Side-chain choices in a minibinder for an ABM domain protein

The starting design is an 87-residue minibinder modelled against an ABM domain-containing protein from Bacillales.

Target: MSQFSLFGKFTVEEENRDLLADILLEAAESMKEQEACEVYIVSVSESEADAVYVYETWRDEEAHQASLSLEVTQKLISRAKPIITGMERIQSLKTLGGKGV

Starting binder: SELKAKEVFLQNVKTFYGLPDLKLSDLDFIVIPEKNGVYDLGARHEGEKYKLIYDEKNDRYSFVIDFEGAKKAFEALYERYLALKAQ

Modelled complex:
């Protein structure tokens, strides 16, 4: 079965990028408890001081949608929201397979 | 479709503002459809203003989150909407 992947970014003021990245890395750590989440990767670009990128792979889209209602997810959102200026879904993807998945 | 765009918008408001019981009918929408399935959307709820752009063809969107940015973007959309209505 193919999986559901998301590539997105959060924008922040430059002084808050590292704080946001740390919050999202905590989210990534909590995903170890989520069997339906296969990949959760937090990245930054040297050319963009105002963004943090997240690549996620979930069993299916419904599993990702259900994760947004989890108490742990909502607590992480409430911590991040005060410093985030925006969020973009860059692409949703049907993951066909590959190394690491 | 405009309905799909509104549903994407609603889900983001519910998620980022912790409003799990919010319904489409609770939001006062402004929608300007653009080319190629892109929608420029604003919404109001209980004095708060929200802004989202949805590209249905590519299933992409951007959602403005910071308080002042969302207000400014909503107000710019509203002025554009009024101008289009006046034509």
């Amino acid at each position: 079965m193919s999986q559901f992947s998301l590539f997105g970014k959060f924008t922040v003021e430059e002084e808050n990028r590292d704080l946001l990245a740390d919050i999202l890395l905590e989210a990534a750590e909590s995903m170890k408890e989520q069997e339906a989440c296969e990949v959760y990767i937090v990245s930054v670009s040297e050319s963009e001081a105002d963004a943090v990128y997240v690549y996620e792979t979930w069993r299916d889209e419904e599993a990702h949608q259900a994760s947004l209602s989890l108490e742990v997810t909502q607590k992480l959102i409430s911590r991040a929201k005060p410093i985030i200026t925006g969020m973009e879904r860059i692409q949703s993807l049907k993951t066909l397979g590959g190394k690491g998945v | 479709s405009e309905l799909k765009a509104k549903e994407v918008f609603l889900q983001n408001v519910k998620t980022f503002y912790g409003l799990p019981d919010l319904k489409l009918s609770d939001l006062d929408f402004i929608v300007i459809p653009e080319k190629n399935g892109v929608y420029d959307l604003g919404a109001r709820h209980e004095g708060e203003k929200y802004k989202l752009i949805y590209d249905e063809k590519n299933d992409r969107y951007s959602f403005v989150i910071d308080f002042e940015g969302a207000k400014k973007a909503f107000e710019a959309l509203y002025e554009r909407y009024l101008a289009l209505k006046a034509q």

The binder's fourth strand and the following loop run along a target strand, with binder Y61, F63, I65 and D66 making backbone hydrogen bonds to target R89, M87 and T85. Binder D59 forms a salt bridge with target R89. From the first helix, binder Q11 rests against target Q65, F16 against target F10 and M87, and Y17 against target K81.

All structures and binding effects here are computed, and none has been tested experimentally. Each variant adds binder mutations to the reference, the best design so far.

1. G18H+Y61Q: keep or toss? Prediction: toss; binding worsens. In a binder loop, H18 gains a hydrogen bond to target Q74. On the strand, Q61 still contacts target R89 but loses tyrosine's packing against target M87, a nonpolar contact that may matter more.

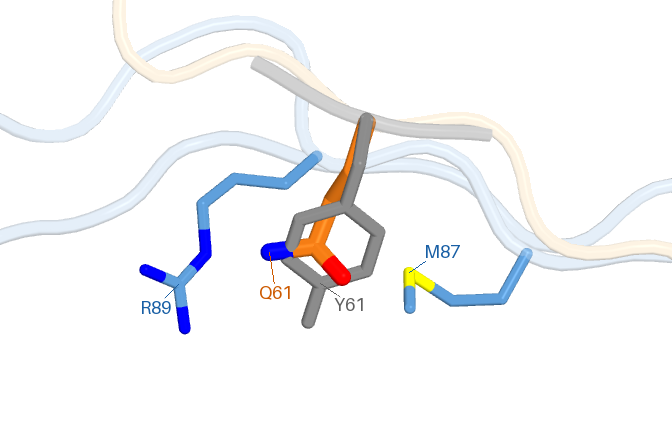
Y61Q beside target M87 and R89, with the old side chain gray, the new one orange and target residues blue. The close-ups each come from a single predicted structure, whose polar contacts are dashed; the description keeps to bonds found in a majority of the models.

2. Characterise the binding outcome of Y17K+D59E. Prediction: impaired binding. K17 gives up tyrosine's contact with target K81. E59 retains the negative charge but loses both the salt bridge to target R89 and a hydrogen bond to target S92, perhaps because it is too long. A new hydrogen bond from binder Y61 to target R89 does not compensate.

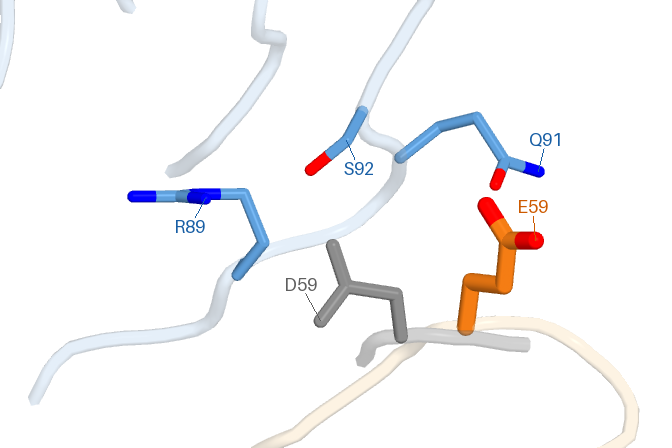
D59E with target R89, Q91 and S92.

3. Does S62N+D66Q weaken or strengthen association? Prediction: it weakens it greatly. In the reference, S62 lies against target E88 and D66 against target T85. The variant cannot be placed reliably on the target, so its contacts offer no explanation.

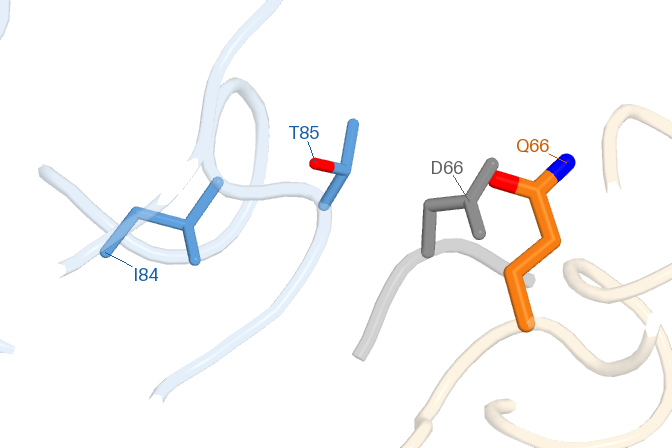
D66Q overlaid on the reference pose, near target I84 and T85.

4. Is T15V+F63M an improvement or a regression? Prediction: an improvement, and the new reference. Replacing threonine's hydroxyl with a methyl lets helix residue V15 pack against target L68. Flexible M63 keeps the backbone bond to target M87 and adds packing there, while binder I65 gains contact with target T85 and M87. Better nonpolar fit at either site could be responsible.

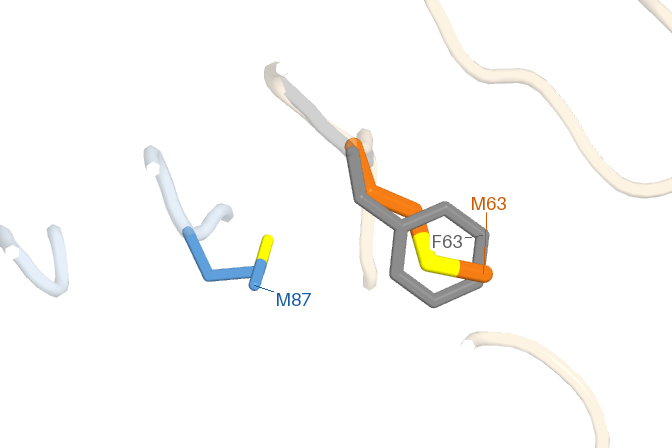
F63M beside target M87.

5. Comment on whether N58D+R60L favours binding. Prediction: it disfavours binding. Loop residue 58 stays peripheral. L60 lies against target R89, I90 and Q91 but lacks arginine's hydrogen bond to the target I90 backbone. Binder D59 also loses its bond to target S92, and V15 and I65 lose some packing, suggesting a wider disturbance.

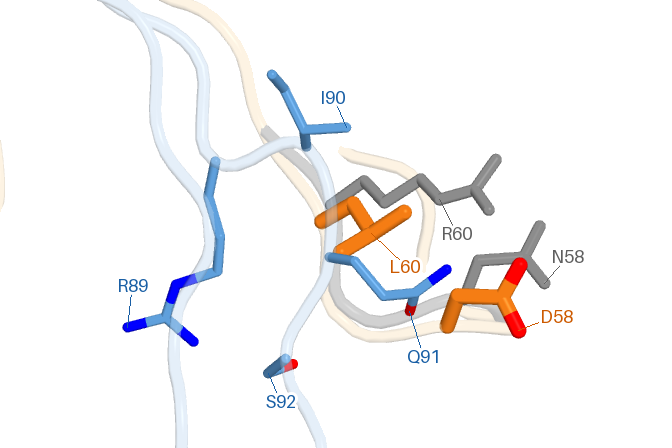
R60L and N58D with target R89, I90, Q91 and S92.

6. Should I prioritize Y61W+D66H? Prediction: no; binding falls. W61 adds contact with target E88, and H66 makes a backbone bond to target T85. However, binder F16 shifts from target F10 toward I77 and K81. Losing that aromatic contact may offset the gains.

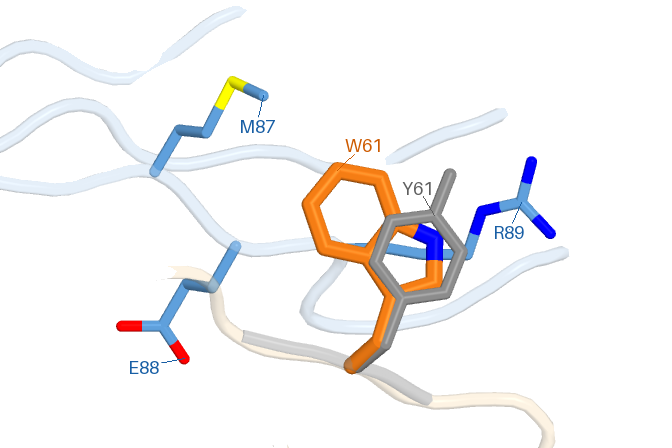
Y61W against target M87, E88 and R89.

7. F16W+Y61F: keep or toss? Prediction: keep; binding improves, and this becomes the reference. The larger W16 holds target F10 and M87 while also reaching I77 and I84. F61 preserves tyrosine's contacts with target M87 and R89. Tryptophan's fuller coverage of the hydrophobic patch is a likely cause, although neither mutation is tried alone.

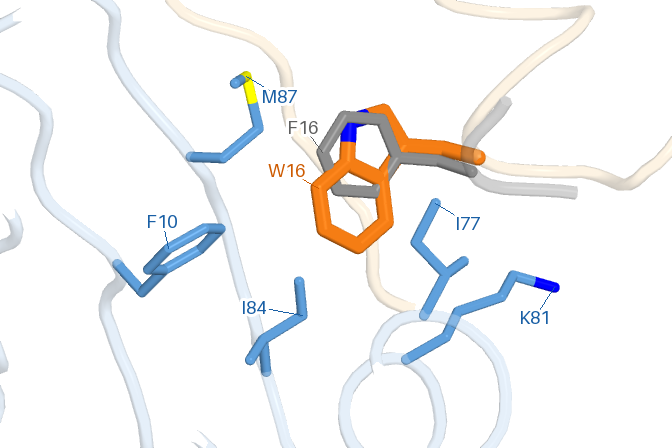
F16W among target F10, I77, K81, I84 and M87.

8. Characterise the binding outcome of N12S+M63V. Prediction: impaired binding. Shortening helix residue 12 removes only a glancing contact with target M87. V63 keeps its backbone bond, but both it and binder I65 stop packing on that methionine. Valine probably lacks the reach.

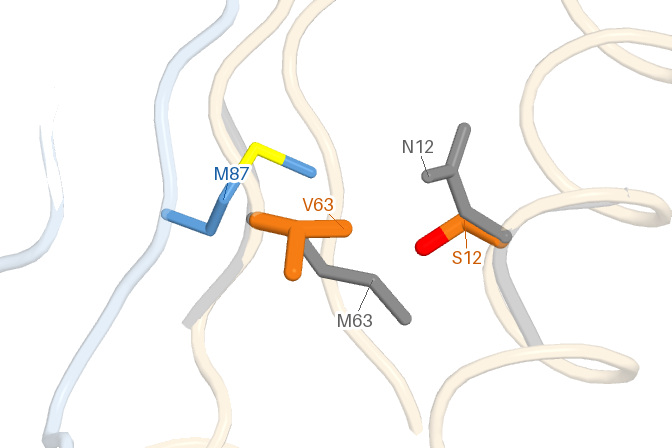
M63V and N12S around target M87.

9. Does S62R weaken or strengthen association? Prediction: neither, so the reference stands. Like serine, R62 rests against target E88. Despite the opposite charges, no salt bridge appears, which may explain the lack of benefit.

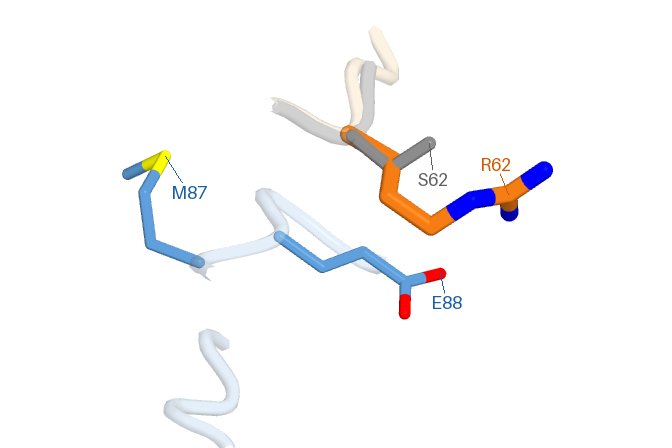
S62R near target M87 and E88.

10. Is Y17F+F61A an improvement or a regression? Prediction: a large regression. F17 still lies against target K81. A61 keeps the backbone bond to target R89 but loses the ring's packing against target M87 and R89. That stripped surface is the likelier cause.

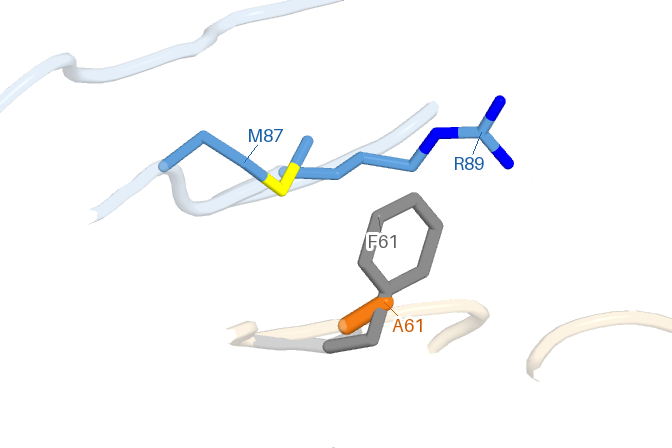
F61A beside target M87 and R89.

11. Comment on whether Q11F+D59V favours binding. Prediction: it strongly disfavours binding. F11 packs more closely on target Q65 and L68, but nonpolar V59 can neither pair with the charge of target R89 nor accept a side-chain hydrogen bond from target S92. Binder R60 also loses a bond to target Q91. As in variant 2, the broken polar network may be the cost.

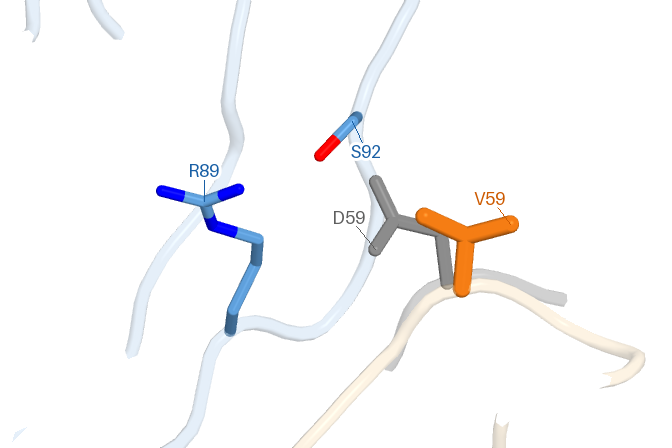
D59V with target R89 and S92.

12. Should I prioritize F61Q+S62Y? Prediction: no; binding falls. Y62 spreads over target G86, M87 and E88, and binder W16 gains a hydrogen bond involving the backbone at target K81. Yet Q61 again loses contact with target M87, supporting the inference that a ring suits this position.

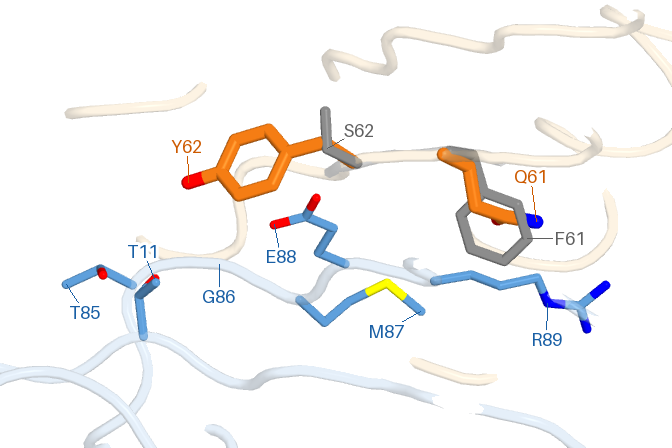
F61Q and S62Y with target T11, T85, G86, M87, E88 and R89.

13. V15Y: keep or toss? Prediction: toss; binding worsens. Y15 keeps valine's contact with target L68 and adds T73 and I77, so the contacts alone do not explain the decline. Tyrosine may be too bulky or too polar here.

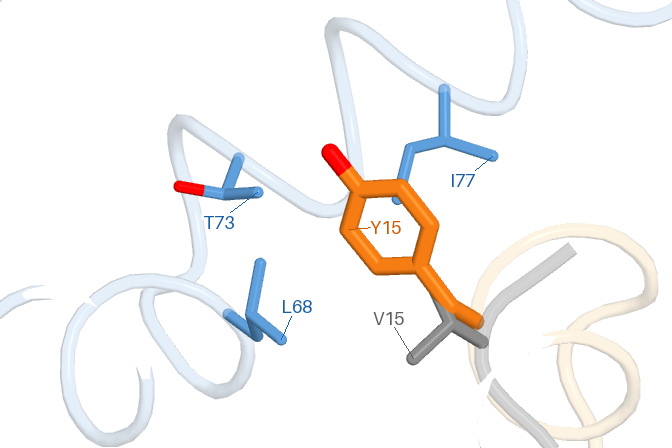
V15Y against target L68, T73 and I77.

14. Characterise the binding outcome of K49P. Prediction: improved binding, making this the reference. Position 49, in the binder's third strand, has no stable contact with the target as lysine or proline. Proline restricts the backbone and might steady the binder's shape, but the interface reveals no cause.

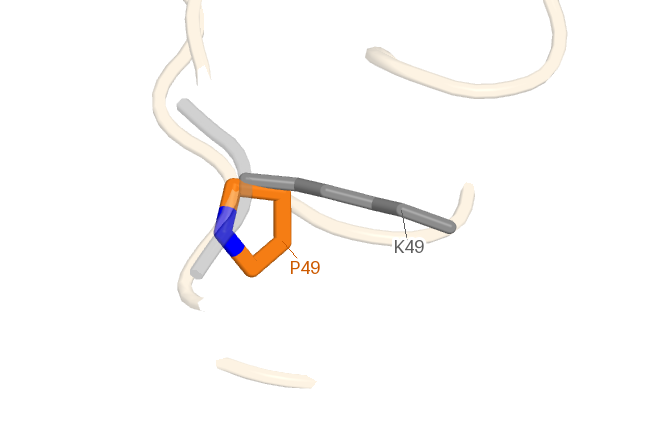
K49P, with no target residue close enough to draw.

15. Does R60L+S62I weaken or strengthen association? Prediction: it weakens it greatly. I62 still rests on target E88. L60 retains packing but forfeits hydrogen bonds to target I90 and Q91. As in variant 5, binder D59 loses its bond to target S92, so leucine may unsettle this end of the strand.

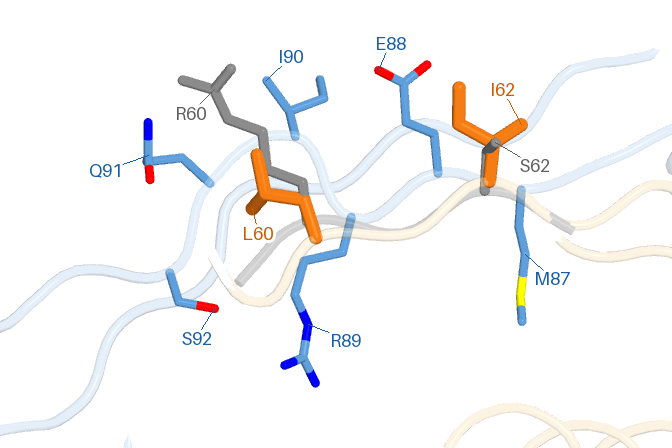
R60L and S62I along target M87 through S92.

16. Is N12V+V64I an improvement or a regression? Prediction: a regression. Like the residues they replace, V12 only brushes target M87, and I64 target T85 and G86. Binder D59 moves away from the like-charged target E61, but binder F61 loses its packing on target M87. That indirect loss may explain the decline.

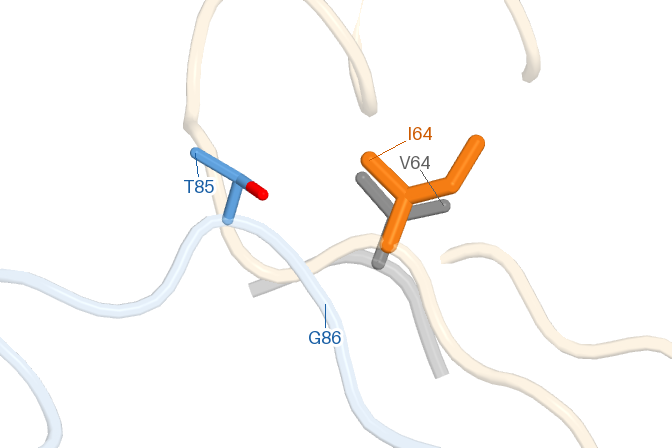
V64I near target T85 and G86.

17. Comment on whether N58S+R60F favours binding. Prediction: it makes little difference, and the reference stands. F60 packs on target E88 and I90 without arginine's hydrogen bonds. S58 gains packing on target Q91 and a backbone bond to target S92, while binder Q11 and N12 settle against target L68 and M87, respectively. The gains and losses may cancel.

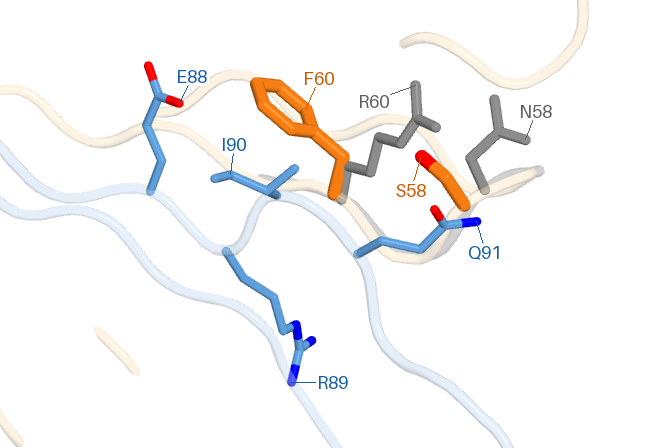
R60F and N58S with target E88, R89, I90 and Q91.

The best design is variant 14, carrying T15V+F16W+K49P+Y61F+F63M. Its interface is modelled with confidence, and it is predicted to bind far better than the starting design.

Final binder: SELKAKEVFLQNVKVWYGLPDLKLSDLDFIVIPEKNGVYDLGARHEGEPYKLIYDEKNDRFSMVIDFEGAKKAFEALYERYLALKAQ

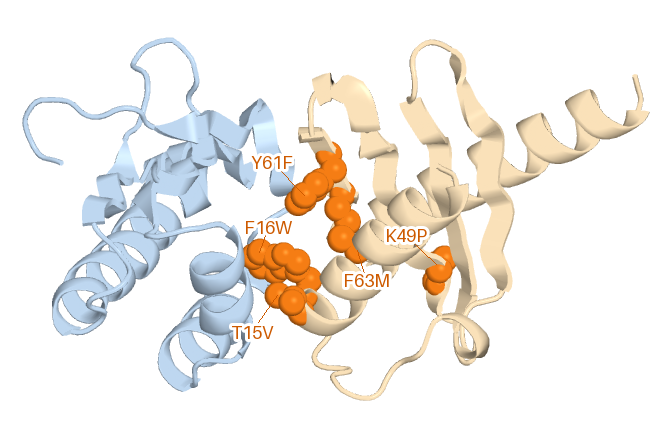
The final complex, with the target pale blue, the binder pale orange and side chains that differ from the start as orange spheres.

The predictions favour a binder that pairs its backbone with target T85, M87 and R89 and surrounds target M87 with nonpolar side chains. On the binder, that means phenylalanine at 61, methionine at 63, isoleucine at 65, and tryptophan at 16 reaching target F10, I77 and I84. A compact valine at 15 suits target L68, and the ring at 17 covers target K81. At the polar end, aspartate at 59 engages target R89 and S92, and arginine at 60 bonds to target I90 and Q91, though phenylalanine is tolerated there alongside N58S. Proline at 49 helps without contacting the target.

The predictions argue against tyrosine at 15 and show no benefit from arginine at 62. With less certainty, because the mutations come in pairs, they discourage replacing D59, leucine at 60, alanine, glutamine or tryptophan at 61, valine at 63, and S62N+D66Q. Extra contacts elsewhere repeatedly fail to rescue variants that lose packing on target M87 or the salt bridge to target R89.